# Reshaping a minibinder against YunG

The target is YunG from Bacillus, possibly one domain of it: MDNVKKKQIYDMLIKSWSIETSLKWTSENPAKGQCGVTALVVQEIYGGKIKKMKVGEVWHFYNFIGGQRVDFTETQFNEKLKYMGVESNREEAFADTAEKQYGILKEKITKELKLSFDS

The starting binder has 91 residues: QRRYRRKKKMSSTDLFIRLVRLINRYEEERQGGNGHHGSDHESEKFLREAREILKQLRNKDDDNGAELYALLARFVLREIRRRRRARRSSQ

Backbone model:
């Protein structure tokens, strides 16, 4: 996945993340608490694997697509992560998020994707 | 407990996501390697899979299905035009 594609996806995520997809959302940190729901939706649309790592006392979920680490929610952190992730799966990511939050993000990203095809 | 009669009915959103995955895979193949994409085999596979998604979308009776049908048809038409240009360049 090249950098142009990553920017396009991040742009759609920024427009879609809200308090409805994470109770920790703010305008100053829209990715806060979004890692599980984002990893799930990204994997469903772009494939690849879900990975996880400890950040402090909590698990951080992200994507691994085409042999490349893809972490759209790393921007929630003030410091750069040292990635030492392990294999994860959809079940573990769902345990970190509510199905309603996942469904809402999925619908919003679908809407953004449709708009991108019209451009 | 499998239910063979319960052939899943994919939602319009699920069909759209399947379409987006198909397009993404196809564009990666086109950009990957030495740019030898546009082979008749790869294009035929894309068109066959795209036609199947179109058929399922056509059977949906809602506005979302009609919108997604139109998007896919436009993309398929672009691929057909791309194939025609590639053939002209190889003559």
């Amino acid at each position: 996945m090249d950098n142009v594609k990553k920017k396009q996806i991040y742009d759609m995520l920024i427009k879609s993340w809200s308090i409805e997809t994470s109770l920790k959302w703010t305008s100053e940190n829209p990715a806060k608490g979004q890692c599980g729901v984002t990893a799930l939706v990204v994997q469903e649309i772009y494939g690849g694997k879900i990975k996880k790592m400890k950040v402090g006392e909590v698990w951080h979920f992200y994507n691994f697509i085409g042999g490349q680490r893809v972490d759209f929610t790393e921007t929630q952190f003030n410091e750069k992560l040292k990635y030492m992730g392990v294999e994860s799966n959809r079940e573990e990511a769902f345990a970190d998020t509510a199905e309603k939050q996942y469904g809402i993000l999925k619908e919003k990203i679908t809407k953004e994707l449709k708009l991108s095809f019209d451009s | 407990q499998r239910r063979y009669r319960r052939k899943k009915k994919m939602s319009s959103t699920d069909l759209f996501i399947r379409l987006v995955r198909l397009i993404n895979r196809y564009e990666e193949e086109r950009q990957g390697g030495n740019g030898h994409h546009g082979s008749d085999h790869e294009s035929e596979k894309f068109l066959r899979e795209a036609r199947e998604i179109l058929k399922q979308l056509r059977n949906k009776d809602d506005d979302n299905g009609a919108e997604l049908y139109a998007l896919l048809a436009r993309f398929v038409l672009r691929e057909i035009r791309r194939r025609r240009r590639a053939r002209r360049s190889s003559q």

The binder meets the target with its helices 2 and 4. Binder F16, V20, I23, L68, L71 and F75 cover a helical patch formed by target T110, L113, K114 and F117, while binder I17, R21 and N24 lie along target E44, I45 and Y46. Salt bridges join binder D14, E67 and R74 to target K106, K114 and D118, respectively.

Every structure and outcome here comes from a prediction model, and nothing has been measured in an assay. Each round applies changes chosen by a script to the binder in the best design so far.

## Helix 2 along target E44 to Y46

Q: In round 1, what do R21N and L71D do to the starting design?

A: Computed binding goes down, and the model cannot place the binder reliably. Binder R21 had rested against target I45, and L71 against target K114 and F117. Asparagine has less reach than arginine, and aspartate brings a charge to an aromatic surface. Either could be responsible.

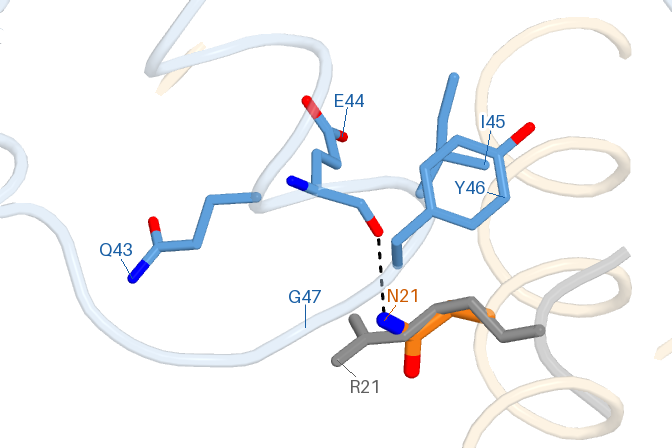
R21N near target Q43 to G47, with the old side chain in gray, the new one in orange and target residues in blue. These views use one predicted model apiece and draw its polar contacts as dashes; the description keeps to bonds found in a majority of the models.

Q: Round 2 combines D14Y, R21Q and N24Y on helix 2. How does it fare?

A: It comes out far behind in the prediction, with no dependable docking. Tyrosine cannot keep the salt bridge from binder D14 to target K106, although it removes a like charge near target E44. The side chains touching target I45 and Y46 also change, so no single cause can be identified. The starting design stays.

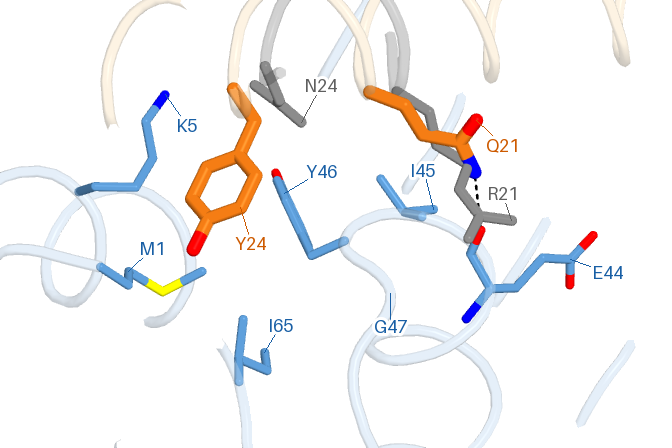
R21Q and N24Y near target M1, K5, E44 to G47 and I65.

## Around target F117 and D2

Q: What follows from K7L, A73S and F75Y in round 3?

A: Predicted affinity increases, and all three changes are carried forward. Binder position 7, in helix 1, and position 73, in helix 4, have no lasting target contact before or after. Y75 lies against target F117 as the phenylalanine did, keeping the aromatic pairing and adding a hydroxyl. These contacts do not explain the gain.

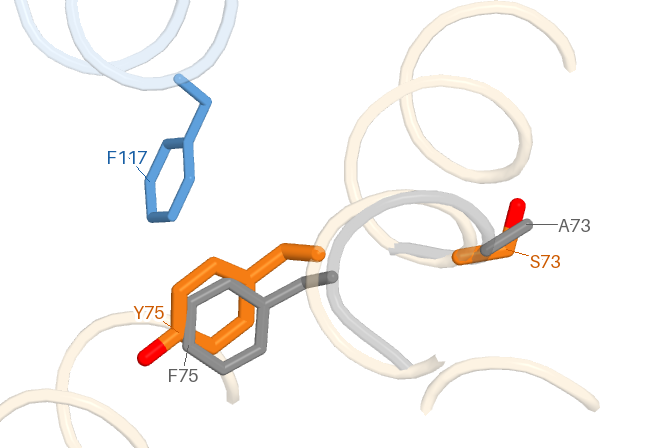
F75Y and A73S, with target F117.

Q: Round 4 makes one change, Q31E. What is its effect?

A: Computed binding is about level, so the change is not kept. Binder Q31, on helix 2, only grazes target D2, and glutamate loses that touch. The acids may repel each other, but the contact seems too marginal to matter.

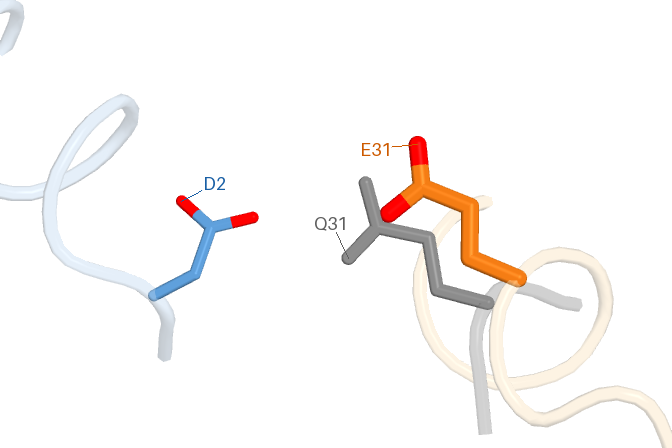
Q31E near target D2.

Q: How do Q31S and L71Y compare in round 5?

A: The pair comes out behind in the prediction and is dropped. S31 loses the faint contact with target D2. Binder L71 now touches target K114, F117 and D118, but tyrosine keeps only D118, and binder V20 parts from target L113. Since losing D2 made little difference in round 4, the likelier cause is a ring that fits poorly at position 71.

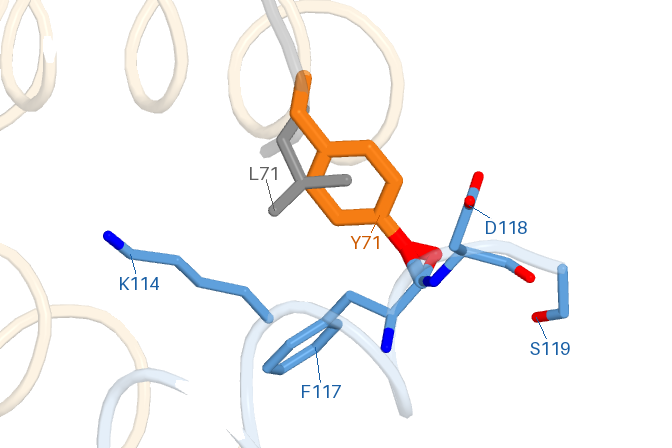
L71Y near target K114, F117, D118 and S119.

## The middle of helix 2

Q: Round 6 brings F16A, E27K and L72R. What happens?

A: Predicted affinity decreases sharply, and the binder's placement becomes uncertain. Binder F16 had spanned target T110, L113, K114 and F117, which alanine is too small to do. E27K sets a positive charge near target K5, which the glutamate had brushed, and L72R replaces a hydrophobic partner of target F117 with a charged one. All three could contribute, and none is kept.

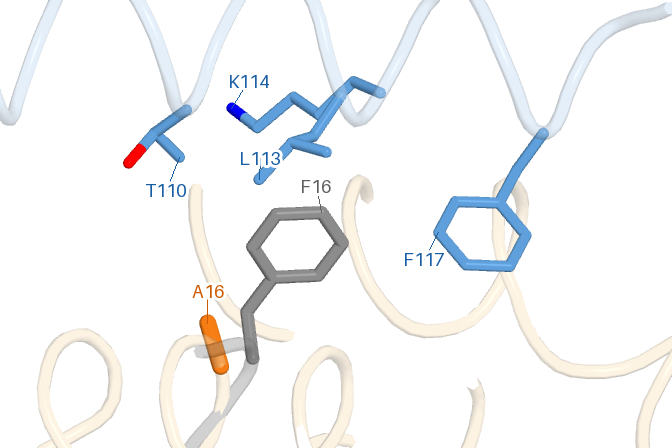
F16A near target T110, L113, K114 and F117, with the variant laid onto the earlier design's pose.

Q: And D14G, V20R and N24S, in round 7?

A: Computed binding goes down steeply, leaving no trustworthy complex, and the round 3 design stays. Binder V20 had nestled against target L113 and F117, a greasy spot likely to resist a long, charged arginine. Glycine gives up the salt bridge to target K106 and may loosen the helix, while serine offers less to target Y46. Their shares cannot be separated.

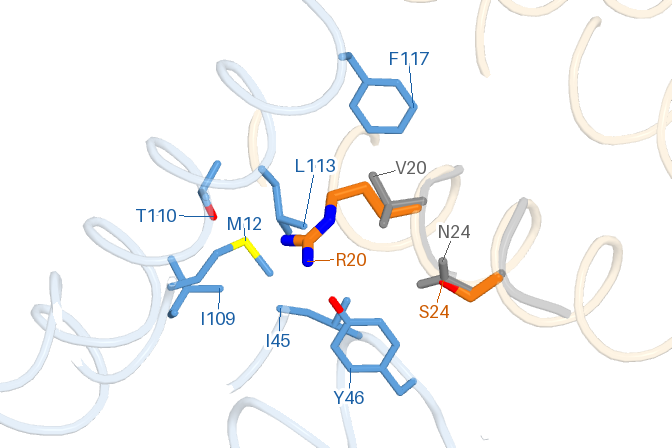
V20R and N24S near target I45, Y46, L113 and F117, with the variant laid onto the earlier design's pose.

Q: Round 8 tries N24Y alone. Where does it land?

A: It comes out ahead in the prediction and becomes the best design so far. Asparagine touched only target Y46, whereas tyrosine also reaches target M1 and K5. Binder R21 gains hydrogen bonds to the backbone of target Q43, E44 and I45. The broad ring probably fills spare room and settles the helix where R21 can make these bonds. This suggests that the setback in round 2 came from D14Y, R21Q or the combination, although that round began from a different design.

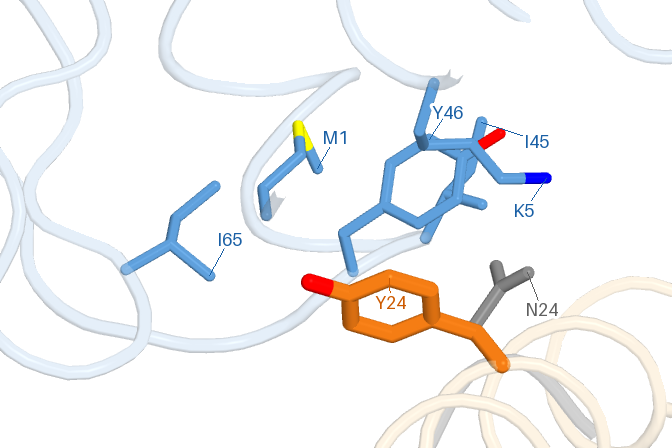
N24Y near target M1, K5, I45, Y46 and I65.

## Binder positions 21 to 28 and helix 4

Q: What comes of R21H and L71V in round 9?

A: Predicted affinity holds roughly steady, and neither change is adopted. H21 still touches target I45 and bonds to its backbone, but loses the bonds to Q43 and E44. V71 keeps target F117 while letting go of K114 and D118. Target K114 trades a hydrogen bond with binder N64 for a salt bridge with binder E67. Keeping I45 and F117 engaged may be enough.

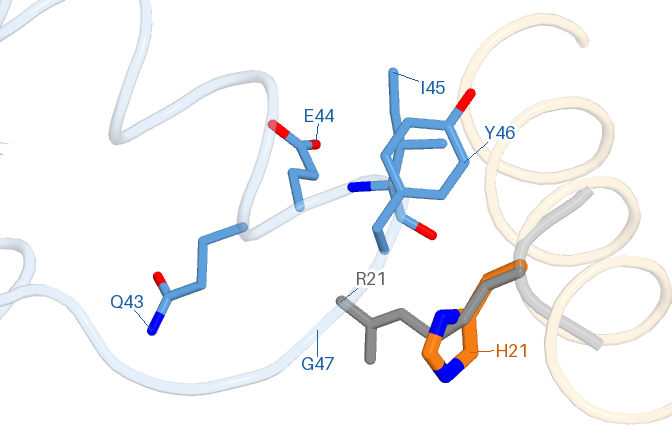
R21H near target Q43 to G47.

Q: Round 10 tests T13A, R21T and I23N. What is the result?

A: The prediction is about even, so the round 8 design stays. T21, like histidine, keeps the contact and backbone bond with target I45. A13 leaves target T110, N23 leaves target F117, and binder I17 slips off target E44. These contacts, along with arginine's extra bonds, appear dispensable here.

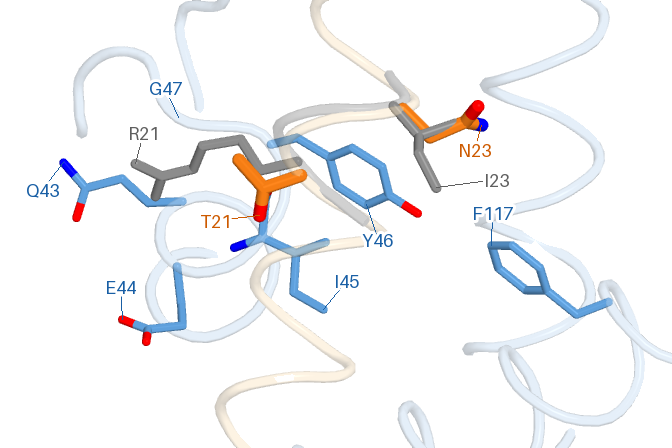
R21T and I23N near target Q43 to G47 and F117.

Q: What do Y24W, E28I and L71E produce in round 11?

A: Computed binding goes down by a wide margin, and the set is discarded. W24 retains target M1, K5 and Y46 and adds a hydrogen bond to the Y46 backbone. However, I28 cannot make glutamate's bond to the target M1 backbone, E71 abandons target K114, F117 and D118, and binder R21 loses its bonds to target Q43 and I45. An acid at 71 probably suits neither the F117 ring nor the nearby D118, echoing round 1, but it is not tested alone.

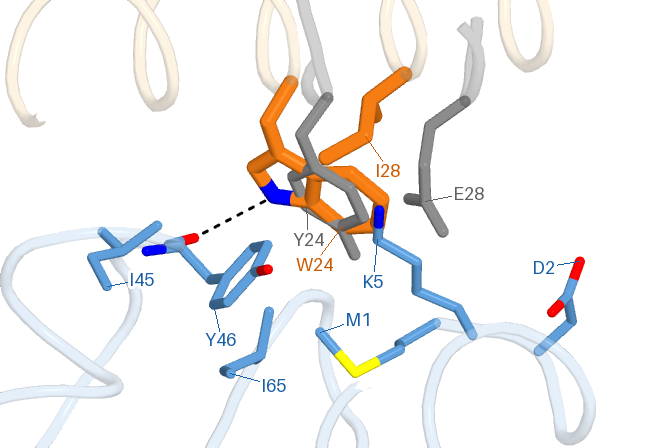
Y24W and E28I near target M1, D2, K5, I45, Y46 and I65.

Q: Round 12 pairs E28R with E67L. How does it compare?

A: Predicted affinity decreases, and the pair is set aside. Binder E28 had hydrogen-bonded to the backbone of target M1, which arginine merely skims. L67 loses a light touch on target K114 and cannot pair with its charge. Binder R21 gains contact with target Y46, but apparently too little to replace the two acids.

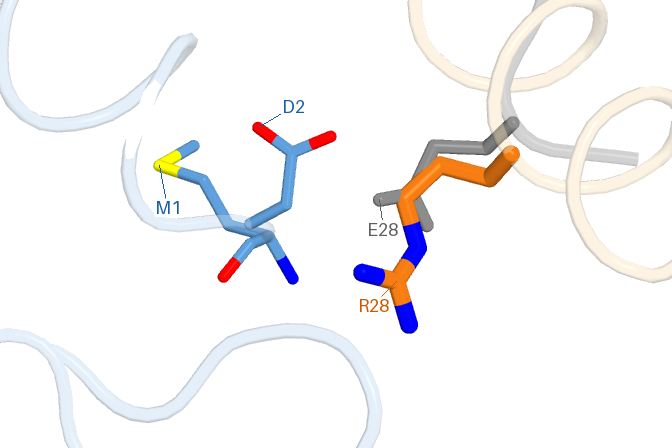
E28R near target M1 and D2.

Q: What about Y24L and L68Q in round 13?

A: This variant comes out behind the round 8 design in the prediction. L24 keeps target Y46 but misses M1 and K5, while Q68 still lies against target K114. Binder R21 loses its bond to target I45, and binder L71 leaves target F117. New links from binder T13 to target E107 and from binder E67 to target K114 do not compensate. Losing the ring at 24 is a plausible cause, consistent with round 8, though L68Q may share in it.

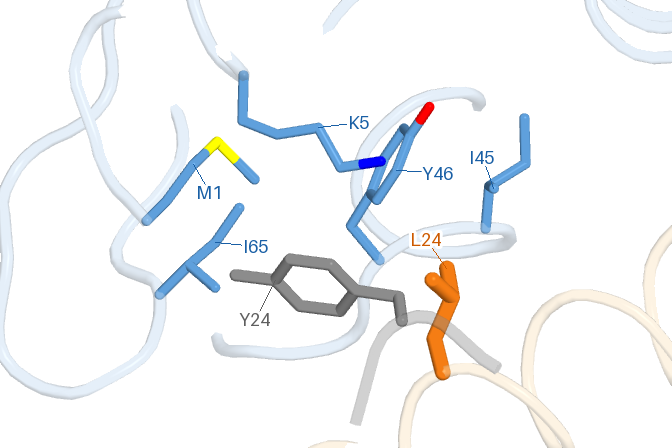
Y24L near target M1, K5, I45, Y46 and I65.

## Helix 4 and its neighbours

Q: Round 14 introduces I23N, L71V and S90R. What do they do?

A: Computed binding goes up, and all three are carried forward. N23 stays against target F117, V71 keeps target F117 and D118 but not K114, and R90, at the end of helix 4, has no lasting target contact. Elsewhere, binder V20 reaches target Y46, E67 forms a salt bridge with target K114, and R78 bonds to the target F117 backbone, while R21 stops leaning on target I45. Smaller side chains may let the helices settle differently. Yet I23N and L71V each appeared in a level round, so neither earns the credit alone.

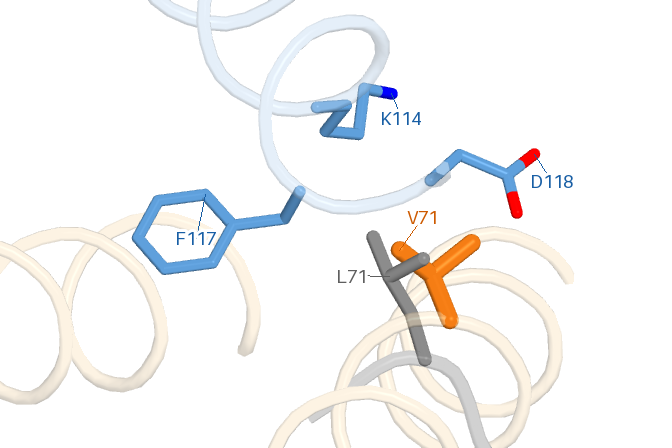
L71V near target K114, F117 and D118.

Q: How does the design respond to L47F and A70G in round 15?

A: Predicted affinity increases, making this the best design so far. Neither binder position 47, in helix 3, nor position 70, in helix 4, holds a target contact before or after. Still, binder R21 gains contact with target Y46, and E27 forms a salt bridge with target K5. Any effect is presumably indirect, perhaps through how the binder's helices fit together.

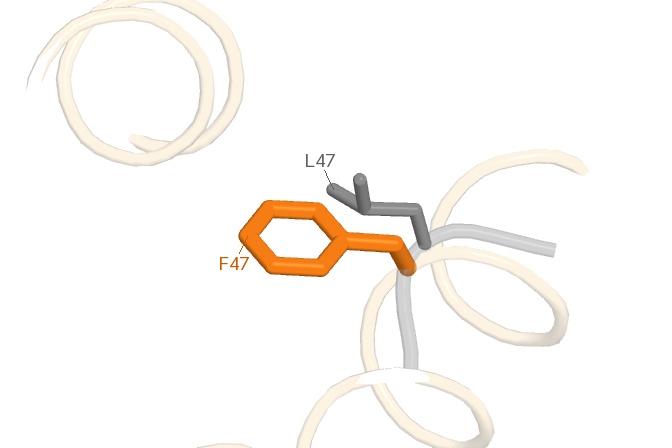
L47F, with no target residue close enough to be drawn.

Q: Round 16 applies V20A, L68F and V76L. What is the outcome?

A: Computed binding goes down, and the changes are dropped. Binder V20 had touched target I45, Y46, L113 and F117, but alanine reaches only F117. F68 adds target T110 to its contact with K114, and position 76 stays clear of the target. Binder R21 loses its bond to target I45 and its contact with Y46, and Y24 loses a bond to the target M1 backbone. A gap left at position 20 is a likely, though unisolated, explanation.

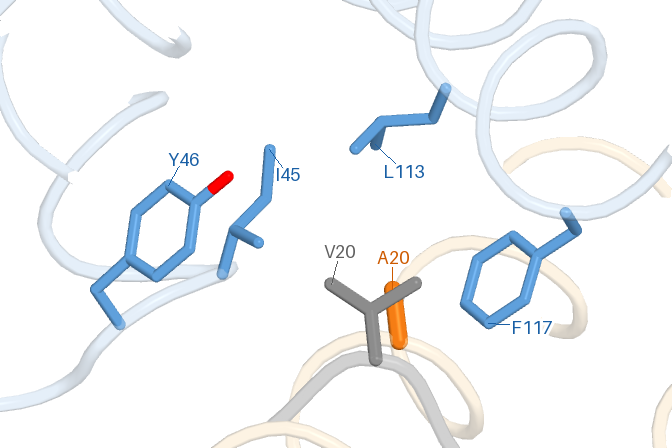
V20A near target I45, Y46, L113 and F117.

## What the target wants

The best design overall is that of round 15. It carries K7L, I23N, N24Y, L47F, A70G, L71V, A73S, F75Y and S90R, has a confidently modelled interface, and comes out far ahead of the start in the prediction.

Its sequence is: QRRYRRLKKMSSTDLFIRLVRLNYRYEEERQGGNGHHGSDHESEKFFREAREILKQLRNKDDDNGAELYGVLSRYVLREIRRRRRARRSRQ

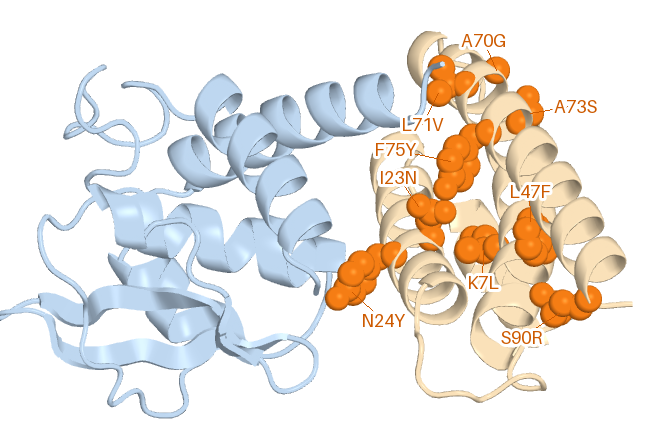
The whole final complex, with the target in pale blue, the binder in pale orange and side chains that differ from the start as orange spheres.

The predictions favor hydrophobic cover over target L113 and F117 and the neighbouring I45. The binder supplies it with a large ring at 16, aliphatic side chains at 17, 20, 68 and 72, leucine or valine at 71, and an aromatic at 75. The clearest single preference is tyrosine at binder position 24, spanning target M1, K5 and Y46.

Around this core, the predictions favor a side chain at binder position 21 that hydrogen-bonds to the target I45 backbone, as arginine, histidine and threonine all can. The favored design also has acids at 14, 27 and 67 facing target K106, K5 and K114, an acid at 28 bonding to the M1 backbone, and arginine at 74 facing target D118. Binder positions 13, 23 and 31 appear more forgiving.

The predictions argue against shrinking binder positions 16 or 20, putting charges at 20, 71 or 72, placing tyrosine at 71, or stripping away the acids at 14, 27, 28 and 67. These warnings all rest on changes made in combination, so each is an inference.